# Reading a nanobody interface on an MXAN-0049 immunity domain protein

The target was an Immunity MXAN-0049 protein domain-containing protein from Gammaproteobacteria, possibly represented here by a single domain.

Target sequence: MPQNEYYIIERDDNDNYPLFAWDEPSGNFGLGRPIEIQGAVRLCLREPISPNFEWADFHKLPAPVFSQRIANMLTQMDIYGVQLVPAKVRNTKEAPSVEPHDYWFMHVWNRISCLDKELSKLDIGKKGRIWGIKKLVLDDEKLEQIELPERLIFNVAESTRILLIHESIKEAIMSVNPAGCRFFRVSEWNDDATFS

The binder was a nanobody (VHH) of 117 residues, numbered sequentially along the chain rather than by an antibody scheme.

Starting design: QVQLQESGGGLVQPGGSLRLSCAASGSGIIFRILGWYRQAPGKQRELVAAIYYSLRPYYADSVKGRFTISRDNAKNTVYLQMNSLKPEDTAVYYCTAIVFTNTDLYWGQGTQVTVSS

Computed backbone of the complex, before any changes:
């Protein structure tokens, strides 16, 4: 069953891992297509910022953002449907002369329609938009129609905030013992994991 | 559509107290962080206090021990109890929010707090 091979990555909600935010107007990353990379995106730490904060290896927002050591691994795997964009992250409490921290912004443009609407437990708004997921079930027949190299990392087309990561990618990321991320098997994930 | 509505500002004597309230609204929106910034005349906006969905608070050093932030998750309302007010607390106080789906900072229109000497 292909869906058992997928995980969802979440941030570790720790006071010592401040949120990342845009430090410029956001680009065209929401259109579900490749972009032309024209240099590093600019991000910053969002307040509050703990005096003893740490630079984690993963941030989920504004998009998946990885440390250099994770990005090195992902780049070598040549993953379909993603682009790794350089990111510069500054601490807004420091002088402008302090060099920003280097990260990699992962633009995911691969979208796969694979939601099982009958077996999933969804909170749907008046306009049909999915705003909550109490149980996520994927359609294995739809996943099987796609070659594995084209479904290693993707957003669920029916709810593009859901990022699915194949176990082979999850294992690669975990091999460097990263700080600041957790993985949930699809069968064990729901929206409450996002809040923790 | 995130909307933030402040209330509770006003004029108070030094040593007095005020309680600010902010109702946060948006269909289907869960607020990760609710908070208060302030801006005194001629100064930059500064974070005063913030409170996470888990109810864990953060305070700027200048207000620790005098101000208390709280939130009611059922009502999506954040409160700032301001005690032992000083003239230097005079500012426009802005309700702010960060939602779970992004890290943008949403702003209310602000409420004036004046501590007369």
């Amino acid at each position: 069953m292909p869906q058992n091979e997928y995980y969802i990555i979440e941030r570790d909600d720790n006071d010592n891992y401040p949120l990342f935010a845009w430090d410029e107007p956001s680009g065209n990353f929401g259109l579900g297509r490749p972009i032309e990379i024209q240099g590093a995106v600019r991000l910053c730490l969002r307040e509050p910022i703990s005096p003893n904060f740490e630079w984690a290896d993963f941030h989920k927002l504004p998009a998946p953002v990885f440390s250099q050591r994770i990005a090195n691994m992902l780049t070598q795997m040549d993953i379909y449907g993603v682009q790794l964009v350089p990111a510069k992250v500054r601490n807004t409490k420091e002088a402008p002369s302090v060099e920003p921290h280097d990260y990699w912004f992962m633009h995911v443009w691969n979208r796969i329609s694979c939601l099982d609407k009958e077996l999933s437990k969804l909170d749907i708004g008046k306009k049909g938009r999915i705003w909550g997921i109490k149980k996520l079930v994927l359609d294995d027949e739809k996943l099987e129609q796609i070659e594995l190299p084209e479904r290693l990392i993707f957003n669920v087309a029916e709810s593009t905030r859901i990022l699915l990561i194949h176990e082979s990618i999850k294992e690669a990321i975990m091999s460097v013992n990263p700080a600041g991320c957790r993985f949930f098997r699809v069968s064990e994930w729901n929206d409450d994991a996002t809040f923790s | 559509q995130v909307q933030l509505q402040e209330s509770g500002g006003g004029l108070v004597q030094p040593g007095g107290s005020l309680r600010l309230s902010c109702a946060a609204s948006g269909s289907g929106i869960i607020f990760r962080i609710l908070g208060w910034y302030r801006q005194a005349p001629g100064k930059q906006r500064e974070l005063v206090a913030a409170i996470y969905y888990s109810l864990r608070p953060y305070y700027a050093d200048s207000v620790k021990g005098r101000f208390t932030i709280s939130r009611d998750n059922a009502k999506n309302t954040v409160y700032l109890q301001m005690n032992s007010l000083k003239p230097e607390d005079t500012a426009v106080y802005y309700c702010t929010a960060i939602v779970f789906t992004n890290t943008d900072l949403y702003w209310g229109q602000g409420t004036q707090v004046t501590v007369s000497s």

The site on the target combined loop residues (D15, L19, R46 to I49, L61, P62, R161), strand residues (F20, A21, W131, G132) and helical residues (D191, T194, F195). All structures and binding effects described here were computed, and none was measured. Each trial edited the best binder so far, called the current lead, and was compared with it.

## The contacts around target D15 and P48

Trial 1 changed R to K at position 32 and R to D at position 56. In CDR1, R32 had rested on the target's L19, near the like charge of its R11. In CDR2, R56 had formed a salt bridge with the target's D15. This form was predicted to perform far worse than the current lead. No reliable binding pose emerged, plausibly because D56 set one carboxylate against another.

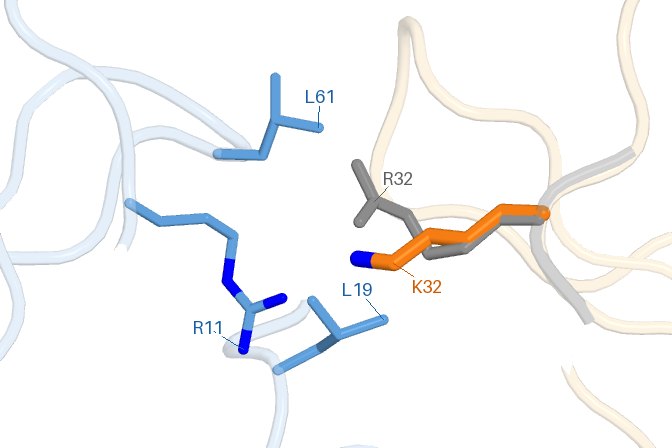
R to K at position 32, overlaid on the earlier pose near target R11, L19 and L61, with the old side chain gray, the new one orange and target residues blue. Here and below, any dashes link polar atoms that lie close in one sampled model; the text goes by what most predictions agree on, which may be fewer bonds.

Trial 2 changed Y to M at position 52 and T to I at position 103. Y52 had lain against the target's P48. T103, in CDR3, had nestled among the target's L19, F20, A21 and L61, hydrogen bonding to the F20 backbone and, through its own backbone, to R46. Predicted affinity fell sharply. The complex could not be placed with confidence. Losing either a ring suited to proline or a hydrogen-bonding hydroxyl could have been responsible.

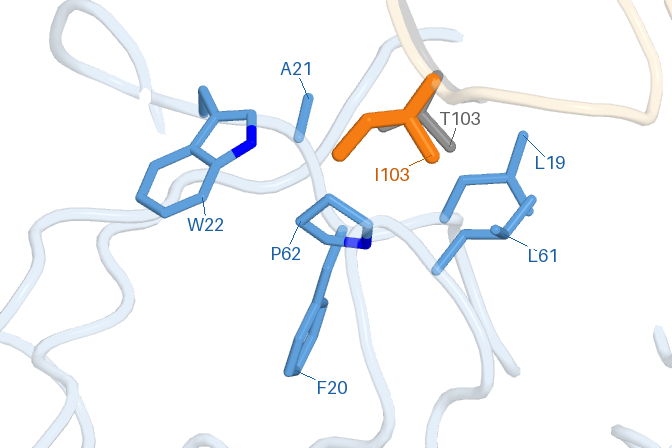
T to I at position 103, overlaid on the earlier pose among target L19, F20, A21 and L61.

Trial 3 changed Y to N at position 52, R to K at position 56 and N to Q at position 102. The old residues had, respectively, covered the target's P48, paired with its D15 and grazed its L61. The binder was expected to bind much less tightly. Its pose was uncertain. Since two edits were conservative, the lost ring at position 52 was the likeliest cause.

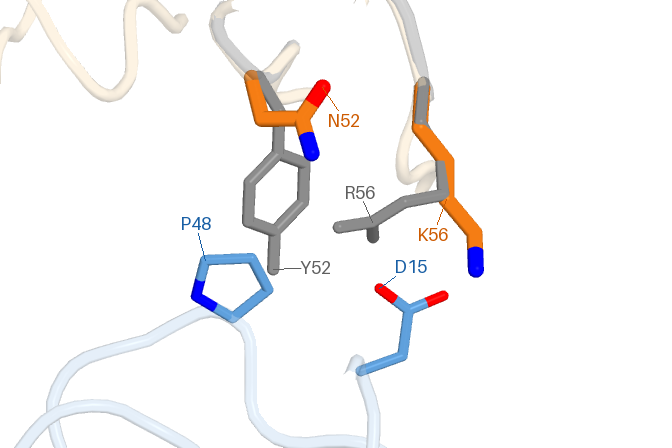
Y to N at position 52 and R to K at position 56, overlaid on the earlier pose beside target P48 and D15.

Trial 4 changed R to H at position 56, the partner of the target's D15, and I to L at position 98, which had leaned on the target's R46. The prediction was strongly unfavorable. No dependable pose resulted. Histidine, shorter and mostly neutral, was probably a poor partner for aspartate, although L98 may have contributed.

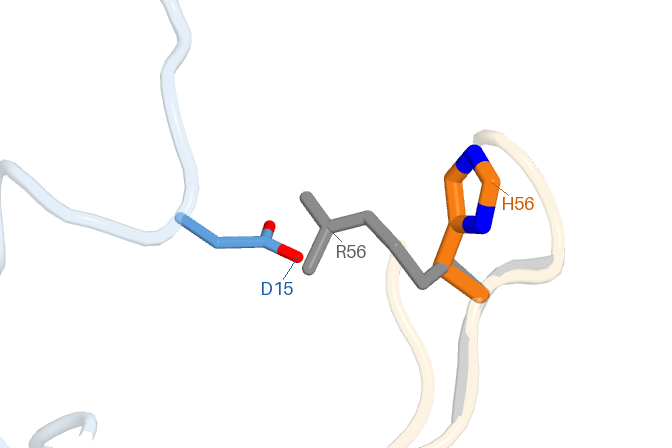
R to H at position 56, overlaid on the earlier pose beside target D15.

## CDR3 beside the target's helix and strand

Trial 5 changed R to Q at position 32 and F to G at position 100. R32 had sat by the target's L19 and R11, and F100 against its T194 and F195. This form was predicted to outperform the current lead and replaced it, so both edits were carried forward. Q32 now touched the target's F195, while G100 only brushed L61 and F195. Relief of the repulsion from R11 may have outweighed the lost ring, but the edits were not tested separately.

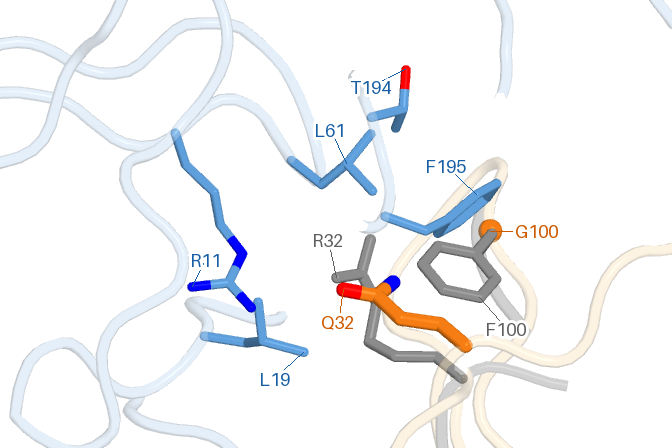
R to Q at position 32 and F to G at position 100, with target R11, L19, T194 and F195.

Trial 6 changed S to E at position 54 and Y to H at position 58. S54 had skimmed the target's D13 and F195, and Y58 had pressed on its P48. Computed affinity dropped steeply. The binder found no convincing placement. An acid near D13 and a smaller, more polar ring at P48 were both plausible causes.

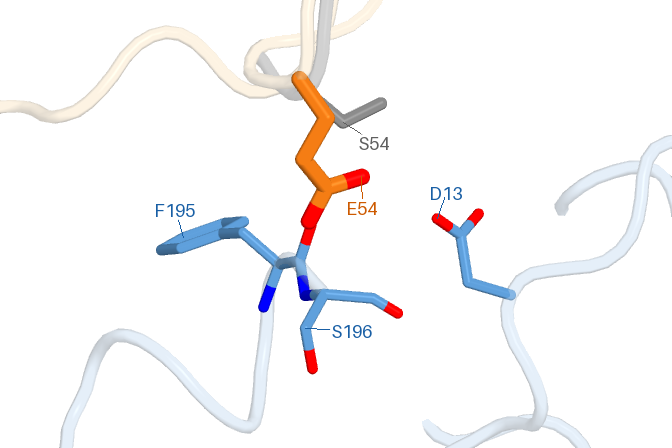
S to E at position 54, overlaid on the earlier pose near target D13 and F195.

Trial 7 changed S to G at position 27, which had only grazed the target's W131, and T to I at position 103, the residue hydrogen bonded to the target's F20. Much weaker binding was expected. G27 remained peripheral. I103 kept the backbone bond to the target's R46 and touched P62, but lost the F20 bond and threonine's close packing. Added contacts from binder I30, I33 and Y52 did not compensate, suggesting that this niche needed a small side chain with a hydroxyl.

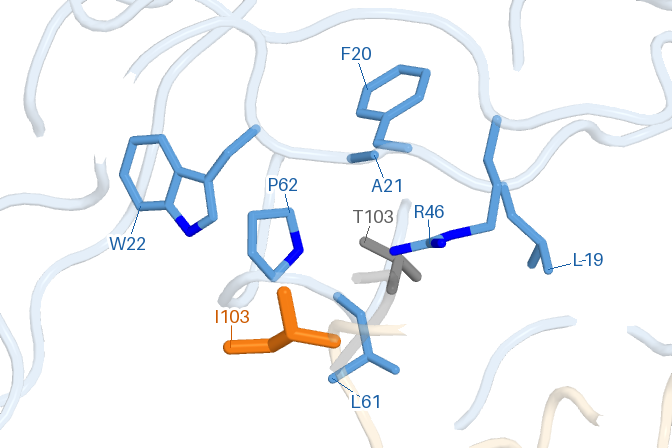
T to I at position 103, with target L19, F20, A21, R46 and P62.

Trial 8 changed G to R at position 100 and T to M at position 103. G100 had lain lightly by the target's L61 and F195, and T103 had bonded to its F20 and R46. The modelled effect was strongly unfavorable. The pose shifted, with R100 meeting the target's F195 and hydrogen bonding to T194, and binder Q32 bonding to the target's D13. M103 still touched the target's L19 and L61 but made neither of threonine's hydrogen bonds, which probably mattered more than the gains.

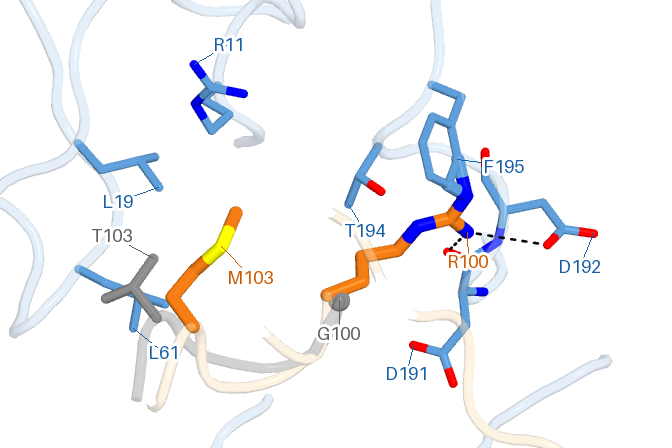
G to R at position 100 and T to M at position 103, with the old binder overlaid on the new pose near target L19, L61, T194 and F195.

## The target's R46 and the binder's loop edges

Trial 9 changed I to V at position 29, R to L at position 56 and L to V at position 105. I29 and L105 had made only glancing contact with the target's W131 and R46, respectively, whereas R56 in this lead bridged to both D13 and D15. This form was predicted to fare far worse than the current lead. Its pose was unresolved, most likely because leucine offered those acids no countercharge.

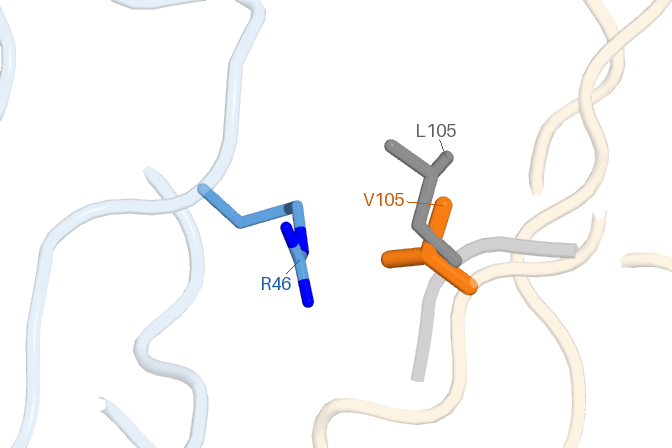
L to V at position 105, overlaid on the earlier pose beside target R46.

Trial 10 changed D to E at position 104 and L to Q at position 105, both at the fringe of the target's R46. Predicted affinity decreased. Q105 hydrogen bonded to R46, and E104 made no lasting contact. Meanwhile binder T103 moved toward the target's P62, losing its hold on L19 and F20, including the F20 hydrogen bond. The new bond apparently came at the expense of a more valuable one.

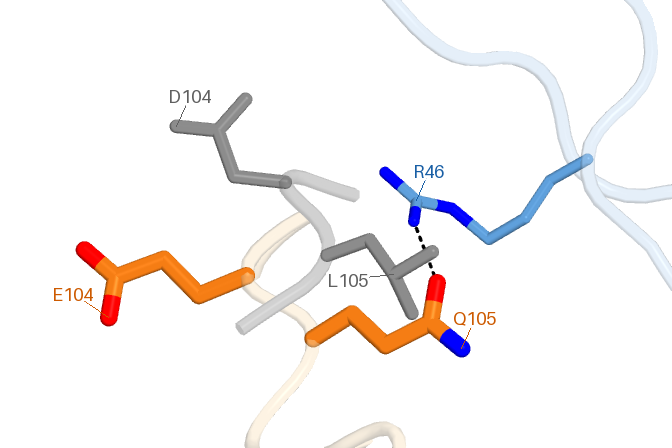
D to E at position 104 and L to Q at position 105, with target R46.

Trial 11 changed A to Y at position 50 and G to P at position 100. A50 had just reached the target's P48, and G100 its L61 and F195. The binder was expected to bind far less tightly. No trustworthy complex emerged. Tyrosine may have crowded P48, or proline may have bent CDR3 unsuitably.

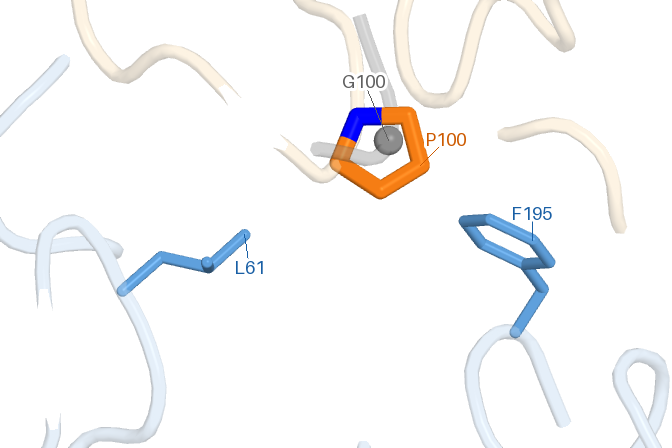
G to P at position 100, overlaid on the earlier pose near target L61 and F195.

Trial 12 changed Y to T at position 53, which had rested on the target's F195, and L to F at position 105, at the margin of its R46. The computed effect was strongly unfavorable. With no secure pose to inspect, the loss of contact between aromatic residues was a reasonable guess, as was the added bulk at position 105.

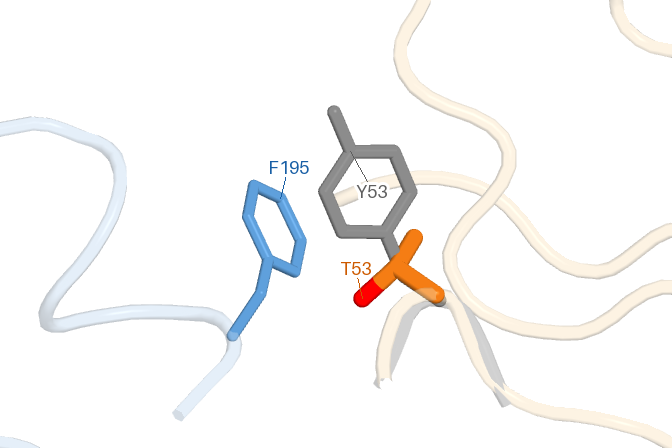
Y to T at position 53, overlaid on the earlier pose beside target F195.

Trial 13 changed S to G at position 27, on the edge of the target's W131, and R to L at position 56, the partner of its D13 and D15. This form was predicted to fall far below the current lead. Again the pose was unreliable. Leucine at position 56 had now fared badly with different accompanying edits, strengthening the case for a positive charge there.

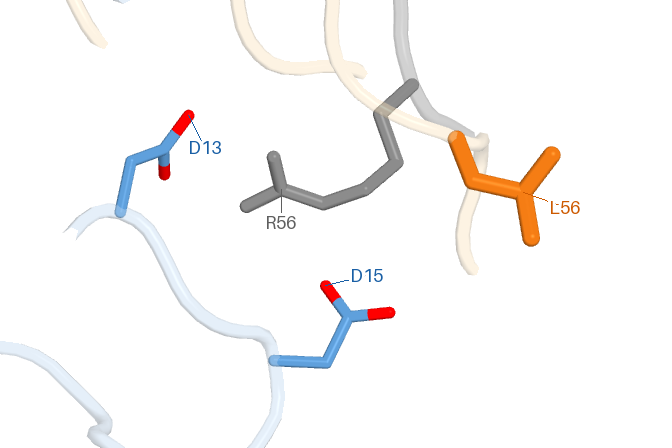
R to L at position 56, overlaid on the earlier pose beside target D13 and D15.

## CDR1 and the target's helical patch

Trial 14 changed I to L at position 29, R to K at position 56 and G to F at position 100. I29 had grazed the target's W131, R56 had paired with its D13 and D15, and G100 had brushed its L61 and F195. Predicted affinity increased, and all three edits passed into the current lead. L29 had no persistent contact, K56 kept the D15 salt bridge, and F100 lay against the target's D191 and F195. Binder I30, I33 and Y52 gained contacts with the target's D192, P48 and D15, respectively. The restored ring may have helped, though no edit was isolated. Lysine was evidently acceptable at position 56, which pointed further toward N52 in trial 3.

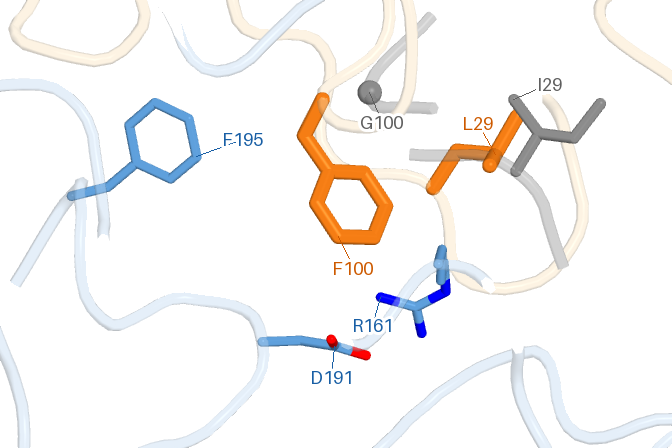
G to F at position 100 and I to L at position 29, with target R161, D191 and F195.

Trial 15 changed I to G at position 30 and V to P at position 99. I30 had rested on the target's D192 and F195, while V99 had no regular partner. The binder was expected to bind more tightly and became the current lead, retaining both edits. Neither new residue held a contact. Instead, binder L29 reached the target's D191, and F100 traded D191 for T194, while Q32 left the target's F195 and T101 left its R161. These exchanges did not clearly explain the gain. Glycine may have let CDR1 settle, or proline may have stiffened CDR3.

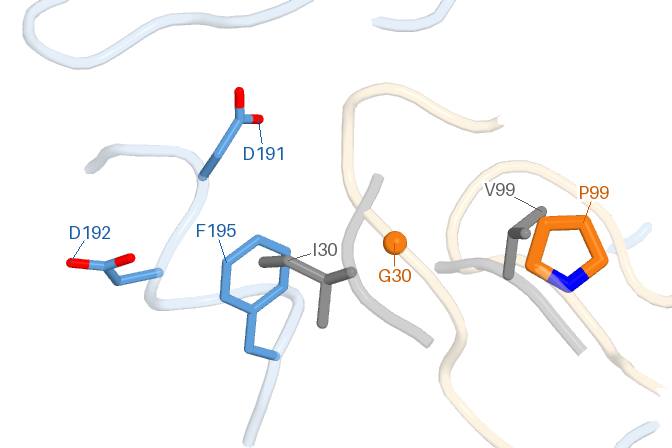
I to G at position 30 and V to P at position 99, with target D191, D192 and F195.

## Binder CDR2 and the flank of CDR3

Trial 16 changed Y to Q at position 52, which had spanned the target's D15 and P48, and S to L at position 54, which had no consistent contact. The prediction was strongly unfavorable. The binding mode could not be established. As with methionine and asparagine, the missing ring at position 52 was a likely cause, although L54 could also have interfered.

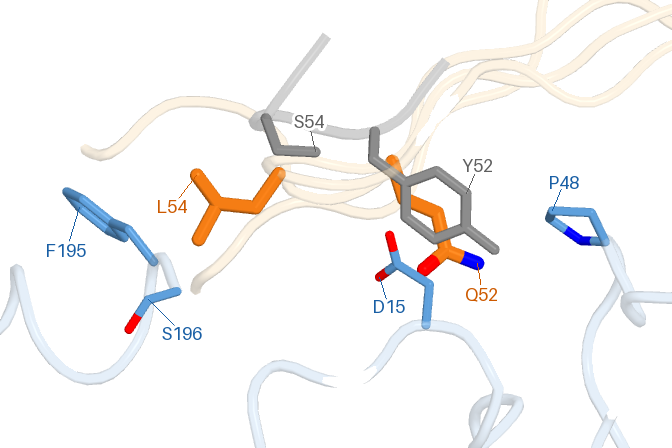
Y to Q at position 52 and S to L at position 54, overlaid on the earlier pose near target D15, P48 and F195.

Trial 17 changed S to Y at position 54, still without a stable partner, and D to N at position 104, which had lightly touched the target's R46. This form was predicted to perform far worse than the current lead. No credible pose was found, and the sparse original contacts did not explain why. Position 54 may have lacked room, or the charge near R46 may have mattered.

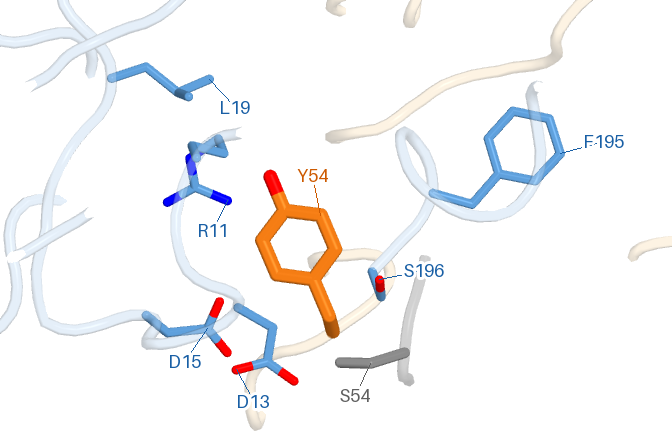
S to Y at position 54, overlaid on the earlier pose near target D13, D15 and F195.

Trial 18 changed T to V at position 103, the residue bonded to the target's F20 and R46, and L to E at position 105, on the rim of R46. Modelled affinity fell sharply. E105 formed a salt bridge with R46, but the pose shifted and V103 ended up against the target's R161. Despite new hydrogen bonds to the target's R11 and D15, binder Y37 lost its bond to the target's E47. Valine has nearly threonine's shape, so the missing hydroxyl was a likely cause, though E105 may also have pulled the loop away.

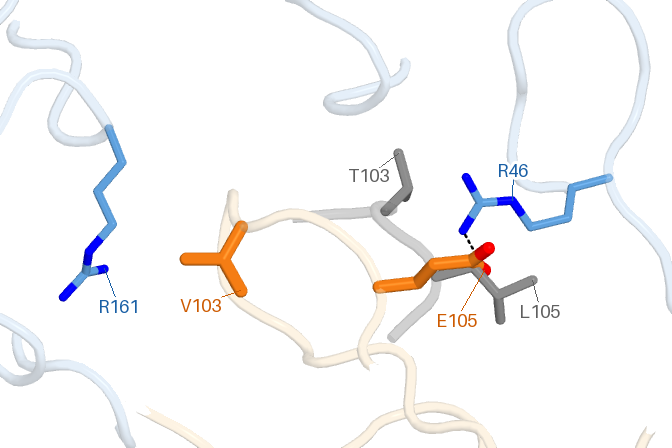
T to V at position 103 and L to E at position 105, with the old binder overlaid on the new pose near target R46 and R161.

## What this target wants from a binder

The best design came from trial 15 and was predicted to bind far better than the starting design, with a confidently modelled interface. It carried L29, G30, Q32, K56 and P99, while position 100 had returned to its original phenylalanine.

Final design: QVQLQESGGGLVQPGGSLRLSCAASGSGLGFQILGWYRQAPGKQRELVAAIYYSLKPYYADSVKGRFTISRDNAKNTVYLQMNSLKPEDTAVYYCTAIPFTNTDLYWGQGTQVTVSS

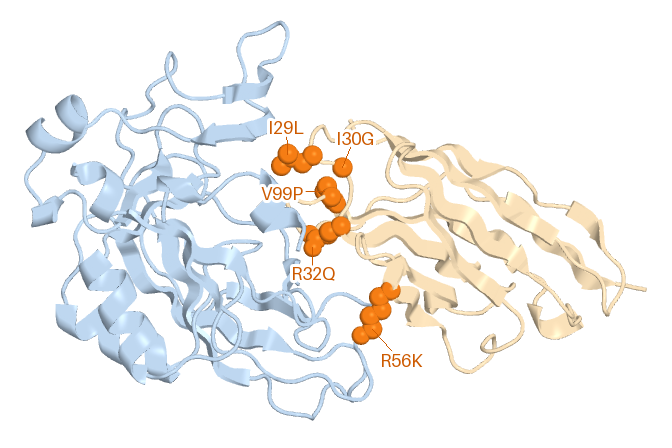
The whole final complex, with the target pale blue, the binder pale orange and side chains that differ from the start shown as orange spheres.

Because edits always came in groups, the lessons were inferences. The predictions most clearly favored threonine at binder position 103, small enough to sit among the target's L19, F20, A21 and L61 and able to hydrogen bond to the F20 backbone. They also favored lysine or arginine at position 56, facing the target's D15, and a tyrosine ring at position 52, facing its P48. Binder I33, L47, A50 and Y58 completed the cover over P48, while Y37 bonded to the target's E47 and I98 lay against its R46.

At the target's F195, the preferred design presented hydrophobic and aromatic side chains through L29, Y53 and F100, although glycine was tolerated at position 100. Neutral Q32 near the target's R11, and G30 together with P99, accompanied predicted gains.

The predictions argued against hydrophobic replacements at position 103, loss of the positive charge at 56, loss of the ring at 52, and larger side chains at 50 or 54. They also disfavored new bonds to the target's R46 from position 105 when these came with displacement of residue 103 from its niche.